Mutating a minibinder against a DUF2383 protein

The target is a DUF2383 domain-containing protein from Alteromonadaceae. Its binding site is mostly helical, with aromatic and other nonpolar side chains lying among polar ones.

Target sequence: MSEADPRIVALEKQFSQLHVQLFDTFSHAQSAVMTVMQTGRDIDENHDDYTQLKRDFEVTVAMYPGSDQSMQRKIIATKELATNQQTSNVHLTQVWAAAVSALSCDRMLAMIPTDLQDNPDVAGELQHKRREHLAMWQERLENP

The starting design is a 63-residue minibinder: SEKERLLRRIGILRRMIEFLKGNVKIMGLMLGKDNPKYKEQVAQVESLKAELSRVEAELRAVQ

Here is the predicted structure of the unmutated complex.
Amino acid sequence: MSEADPRIVALEKQFSQLHVQLFDTFSHAQSAVMTVMQTGRDIDENHDDYTQLKRDFEVTVAMYPGSDQSMQRKIIATKELATNQQTSNVHLTQVWAAAVSALSCDRMLAMIPTDLQDNPDVAGELQHKRREHLAMWQERLENP
Amino acid sequence: SEKERLLRRIGILRRMIEFLKGNVKIMGLMLGKDNPKYKEQVAQVESLKAELSRVEAELRAVQ
């Protein structure tokens, strides 16, 4: 029965592609930290991981409709952190990756039709992931 | 000196292992623990632990 619903099949395909994109974003964030640990020096603004993660954040924010005030406050705080000269570039990459992850989970939940929102096989895991990524985003904003 | 080089390498490896252990948790959220990319990350952590043990043995040998 659930295998036959074309809306669920389409959502699973879209979510799978979005999770691969999130993994790639997160891999750039990991690479940035590993570079700093290996060299002992912060990355610069031209570093490939920095530019890619900044772009991922900007694209993801541009797609966010602004419907959740708490999300909007975290987006604003993230943009303000990026203008703070005391914030390391590698720390910015970690904040951007957390933001992209949380916002992408929120976006995926918003893609689910209303009559499917109560189906735990469709929405439940994403609600758990969104909560975990939001906590990570907040922690990184609070611990620069 | 050789001792100083080994101590720096041990420090780097320990920090890398702690960071990657945290990332493995996050990747489990993204992909699930049966995914090959997740399993590759677990293997990377184990490889770094083995390298740390080898370097610690080298340090003992030069002391």

All structures and changes in binding described here are computed predictions, not measurements.

At the start, the binder's first helix does most of the touching. Its M16, F19 and L20 lie against target M34, while its I26, M27 and M30 gather around target F26. Each trial mutates the best design so far and is compared with it.

Problem: What does Q41→D do in the binder's second helix?

Solution: It is expected to enhance affinity greatly, and it is kept. Both side chains hydrogen-bond to target Q30, but aspartate is shorter and negatively charged, and the binder shifts position. Binder L13 now meets target M37, binder R15 bonds to the backbone of target N143, and binder M16 trades target M34 for V33. Binder F19 and N23 let go of target Q30. The gain may come from this wider rearrangement.

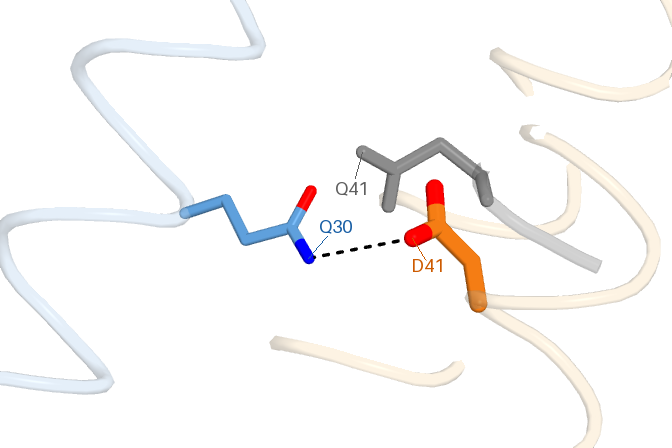
Q41→D beside target Q30, with the old side chain gray, the new one orange and the target's residues blue. Throughout, dashed lines are the polar contacts of just the one model drawn; the text follows the consensus of the predictions, so the two can differ.

Problem: How does M30→F fare in the first helix?

Solution: The mutation is expected to reduce affinity, so methionine stays. Binder M30 touches target H19, L22 and F23; the ring keeps H19 and L22 but exchanges F23 for K129. Although binder F19 also picks up packing against target R140, a flexible chain seems to fit position 30 better.

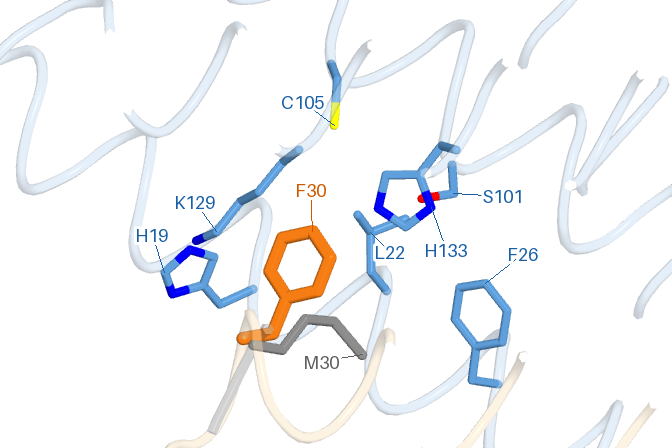
M30→F among target residues including H19, L22, F26 and K129.

Problem: What about M27→K, one turn earlier?

Solution: Expected affinity falls sharply. Lysine still lies against target F23 and F26 and adds hydrogen bonds to target S27 and Q30. However, binder F19 and N23 lose their bonds to target R140, and binder M30 leaves target H19. These losses, and the cost of a charge in an aromatic patch, probably outweigh the new bonds.

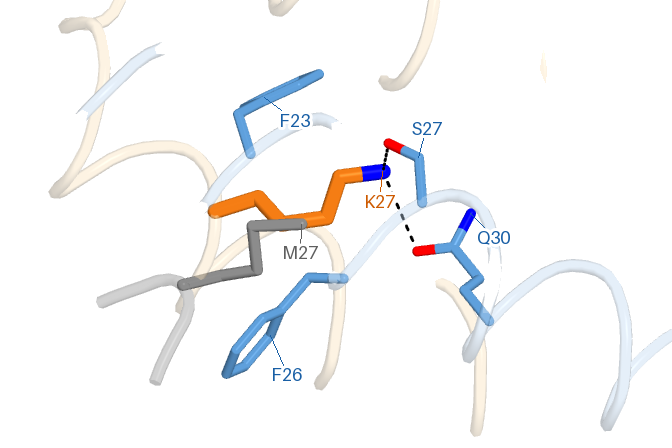
M27→K with target F23, F26, S27 and Q30.

Problem: What follows from I26→M, next door on the helix?

Solution: This is expected to enhance affinity, and it joins D41 in the best design so far. Methionine retains isoleucine's contacts with target F26, H133 and M136 and also reaches E132. Its longer, unbranched chain may follow this surface more closely.

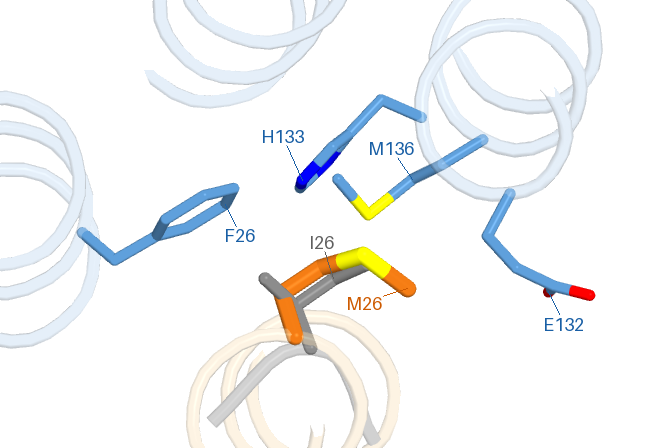
I26→M with target F26, E132, H133 and M136.

Problem: How does L20→Q in the first helix affect binding?

Solution: It is expected to reduce affinity severely. Leucine rests on target Q30, V33 and M34, whereas the glutamine variant cannot be placed reliably on the target. Lost nonpolar packing may contribute in this particular design.

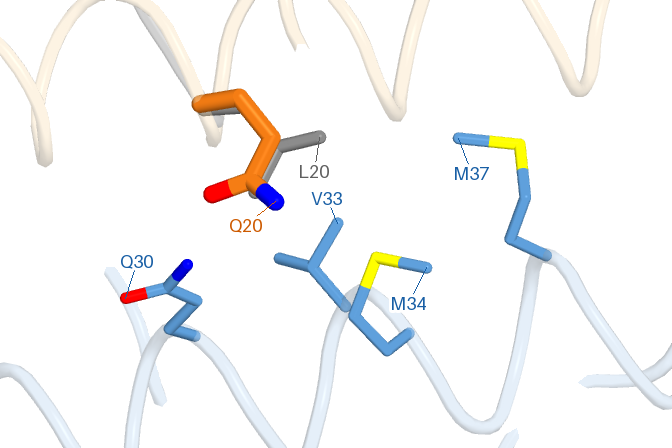
L20→Q laid onto the earlier pose, near target Q30, V33, M34 and M37.

Problem: What happens with the neighbouring mutation F19→I?

Solution: Predicted affinity is reduced. The ring touches target V33, H91 and Q94; isoleucine loses H91, although the backbone hydrogen bond to target R140 survives. The smaller side chain probably covers less of this surface.

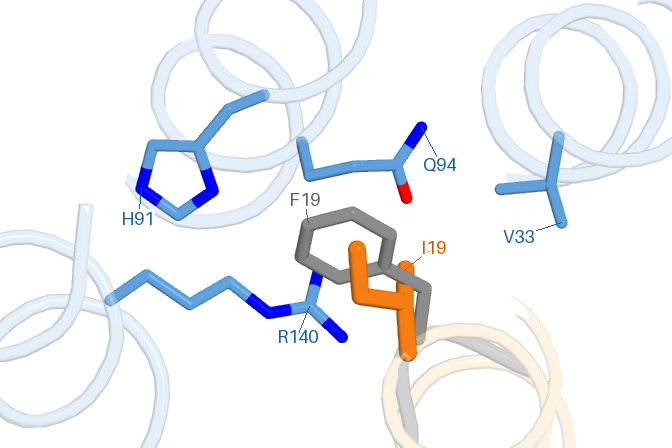
F19→I with target V33, H91, Q94 and R140.

Problem: And F19→V at the same position?

Solution: Here the expected reduction in affinity is large. Valine keeps target Q94 and the backbone bond to R140 but reaches neither V33 nor H91. The trend from phenylalanine through isoleucine to valine suggests that size matters here.

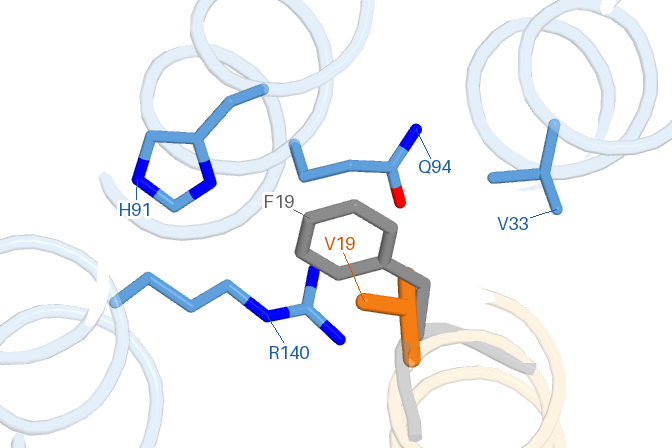
F19→V with target V33, H91, Q94 and R140.

Problem: What does L20→Q do together with D34→N, in the loop between the binder's helices?

Solution: The pair is expected to enhance affinity, and both mutations are carried forward. The binder shifts again, leaving its Q20 touching only target M34. Binder I12 gains target Q38, binder M16 moves from target V33 and V36 to M34 and Q38, and binder R9 loses its bond to the backbone of target M37.

L20→Q alone fared badly in this same design, so its effect depends on position 34. Yet neither aspartate nor asparagine there makes lasting contact with the target, so the contacts leave the rescue unexplained. D34→N is not tested alone.

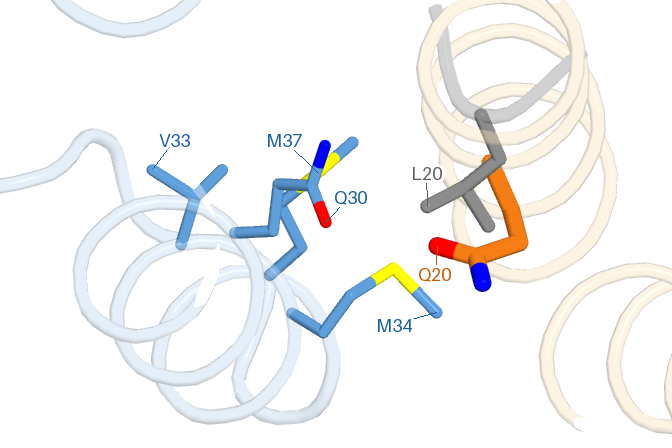
L20→Q with target Q30, V33, M34 and M37.

Problem: What is the effect of L29→D, near the end of the first helix?

Solution: A steep drop in affinity is expected. Leucine lies against target E132 and H133, and with aspartate no dependable complex emerges. A short acidic side chain would likely lose that packing and repel E132.

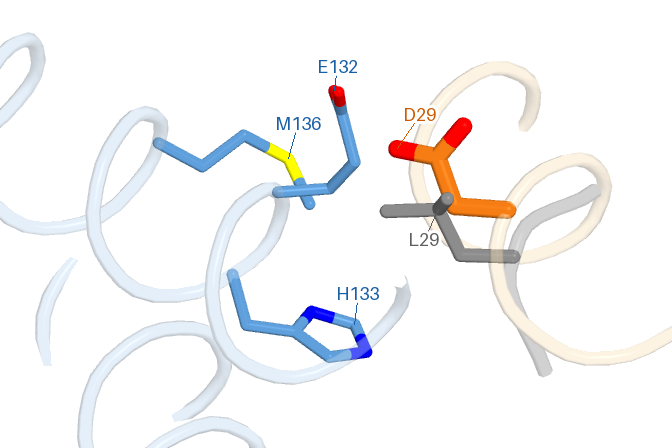
L29→D laid onto the earlier pose, near target E132, H133 and M136.

Problem: How do F19→I and M30→F behave together on the first helix?

Solution: They are expected to reduce affinity greatly. By now binder F19 nestles among target Q30, V33, M34, M37, V90 and Q94, and binder M30 meets target L22, F23 and F26. The variant's placement is uncertain. Each mutation was unfavorable earlier, and combining them brings no rescue.

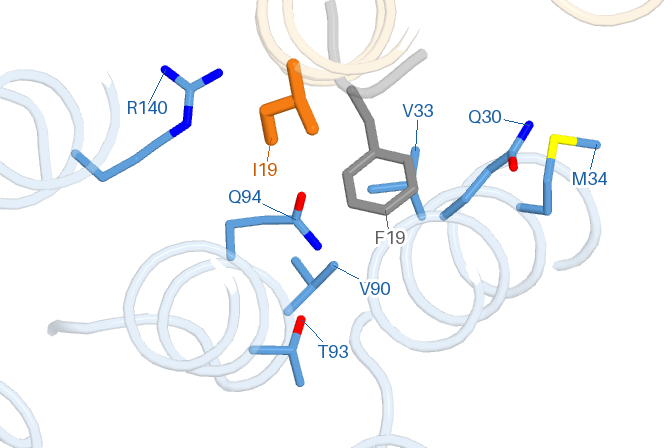
F19→I among target residues including V33, M34, V90 and Q94.

Problem: What does N35→H do in the binder's loop?

Solution: Predicted affinity is much lower. The asparagine has no persistent contact with the target, yet the histidine variant finds no convincing bound position. Contacts do not explain this; perhaps asparagine helps shape the loop.

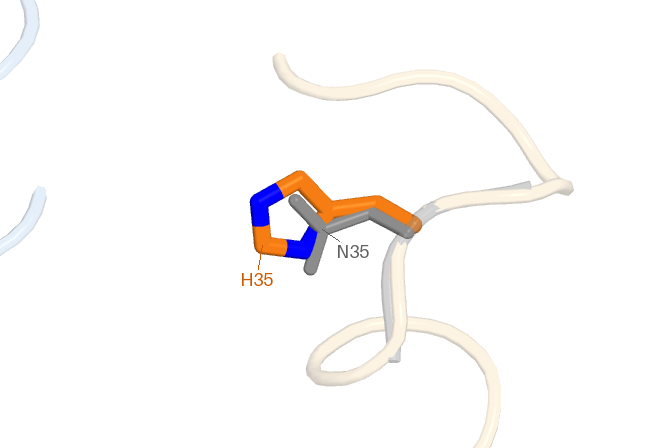
N35→H laid onto the earlier pose, with no target residue close enough to draw.

Problem: What comes of pairing Q20→A with N23→E in the first helix?

Solution: This trial is expected to reduce affinity sharply. Binder Q20 touches target M34, and binder N23 both packs against and hydrogen-bonds to target Q30. The variant cannot be positioned with confidence. Alanine may be too short or glutamate too long, but their effects cannot be separated.

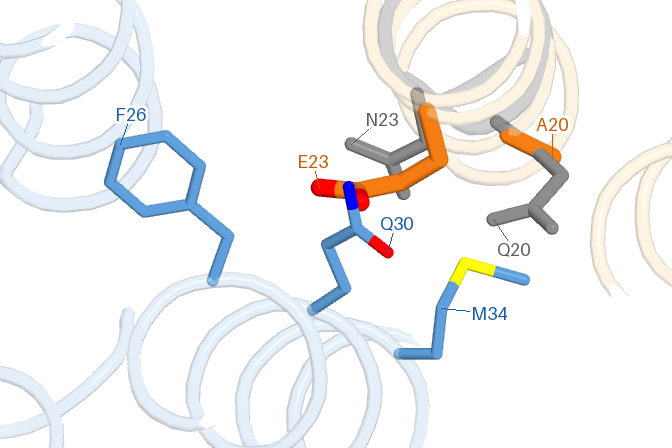
Q20→A and N23→E laid onto the earlier pose, near target F26, Q30 and M34.

Problem: How does F19→I fare alone, now that the binder carries Q20 and N34?

Solution: The expected loss of affinity is large, more so than before. Without the ring spanning target V33, M37, V90 and their neighbours, the binding arrangement is unresolved. The shifted design seems to lean more heavily on phenylalanine.

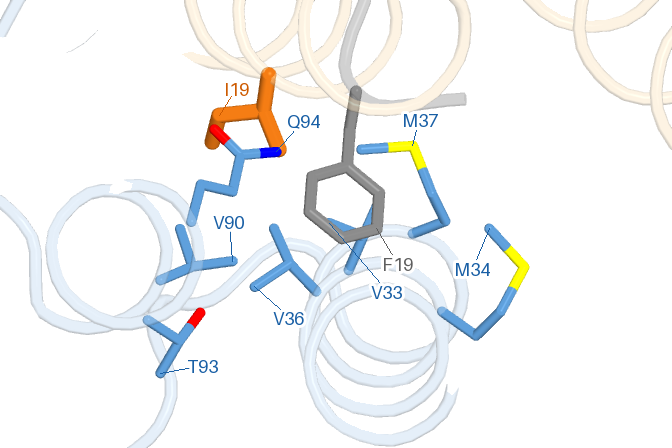
F19→I among target residues including V33, M37, V90 and Q94.

Problem: What about R8→H with N23→S, both in the first helix?

Solution: Together they are expected to reduce affinity substantially, and no reliable complex results. Binder R8 has no stable partner on the target, while serine might not reach target Q30 as asparagine does. That makes position 23 a suspect, though neither mutation is isolated.

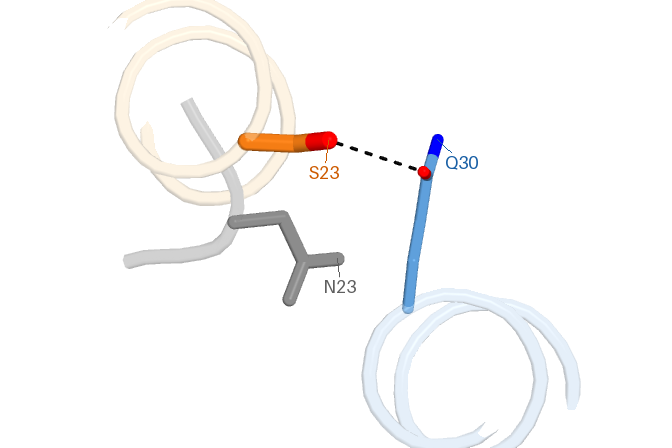
N23→S beside target Q30.

Problem: What happens when the first helix takes K21→E and M26→I?

Solution: Modelled affinity drops far below that of the best design so far. Binder K21 makes no regular target contact, but binder M26 now sits against target F26, A97, A98 and M136. The variant's fit is unclear. Undoing the earlier methionine gain plausibly hurts, and the charge reversal may too.

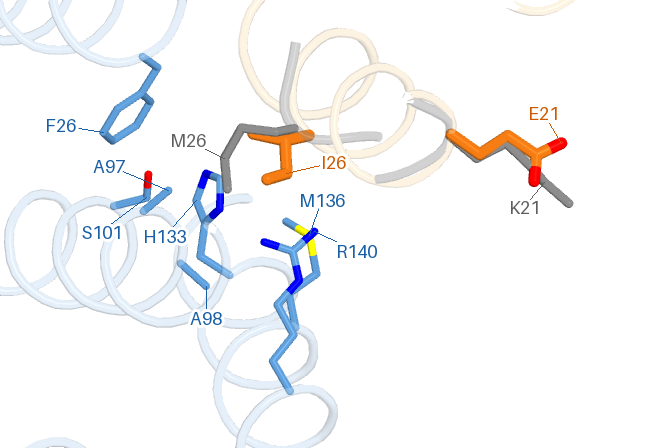
K21→E and M26→I laid onto the earlier pose, with target residues including F26, A97, A98 and M136.

Problem: What does F19→E do in the first helix?

Solution: It is expected to reduce affinity heavily, with no trustworthy bound structure. Glutamate would put a charge where the ring meets target V33, M34, M37 and V90, nonpolar residues that probably cannot repay the cost of stripping away its water.

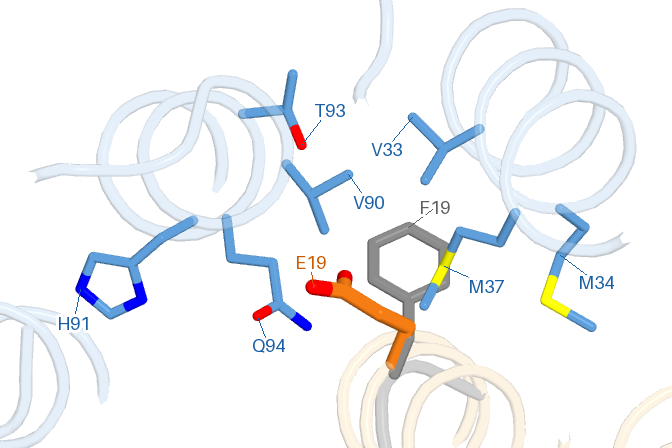
F19→E laid onto the earlier pose, near target residues including V33, M34, M37 and V90.

The best design overall carries L20→Q, I26→M, D34→N and Q41→D. Its interface is confidently predicted, and its expected affinity is far above that of the starting design.

Final sequence: SEKERLLRRIGILRRMIEFQKGNVKMMGLMLGKNNPKYKEDVAQVESLKAELSRVEAELRAVQ

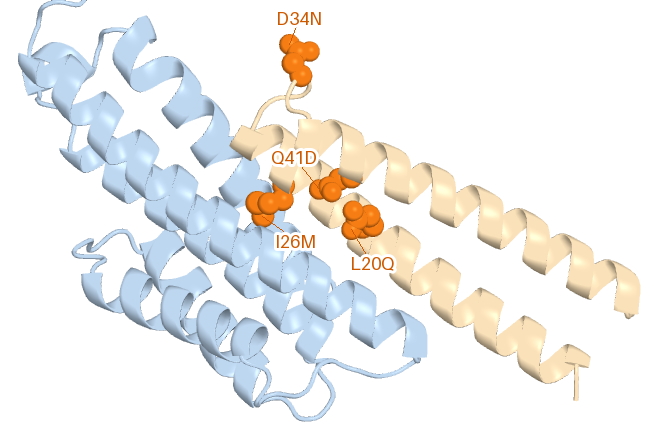
The final complex, with the target pale blue, the binder pale orange and the mutated side chains as orange spheres.

The predictions favor a binder that lays a largely nonpolar helix face along this target. They prefer a large aromatic ring at binder position 19, facing target V33, M34, M37 and V90, with binder I12 and M16 extending the interface to target Q38. Flexible methionines at binder positions 26, 27 and 30 surround target F26, binder L31 and K37 cover target F23, and binder L29 supplies nonpolar packing against target E132 and H133.

Among the binder's polar residues, the predictions favor keeping N23 opposite target Q30, using Q20 only alongside N34, and having D41 and N35, although neither steadily touches the target in the final complex. They argue against a smaller side chain at binder position 19, phenylalanine at 30, and the charged residues tried at 19, 27 and 29.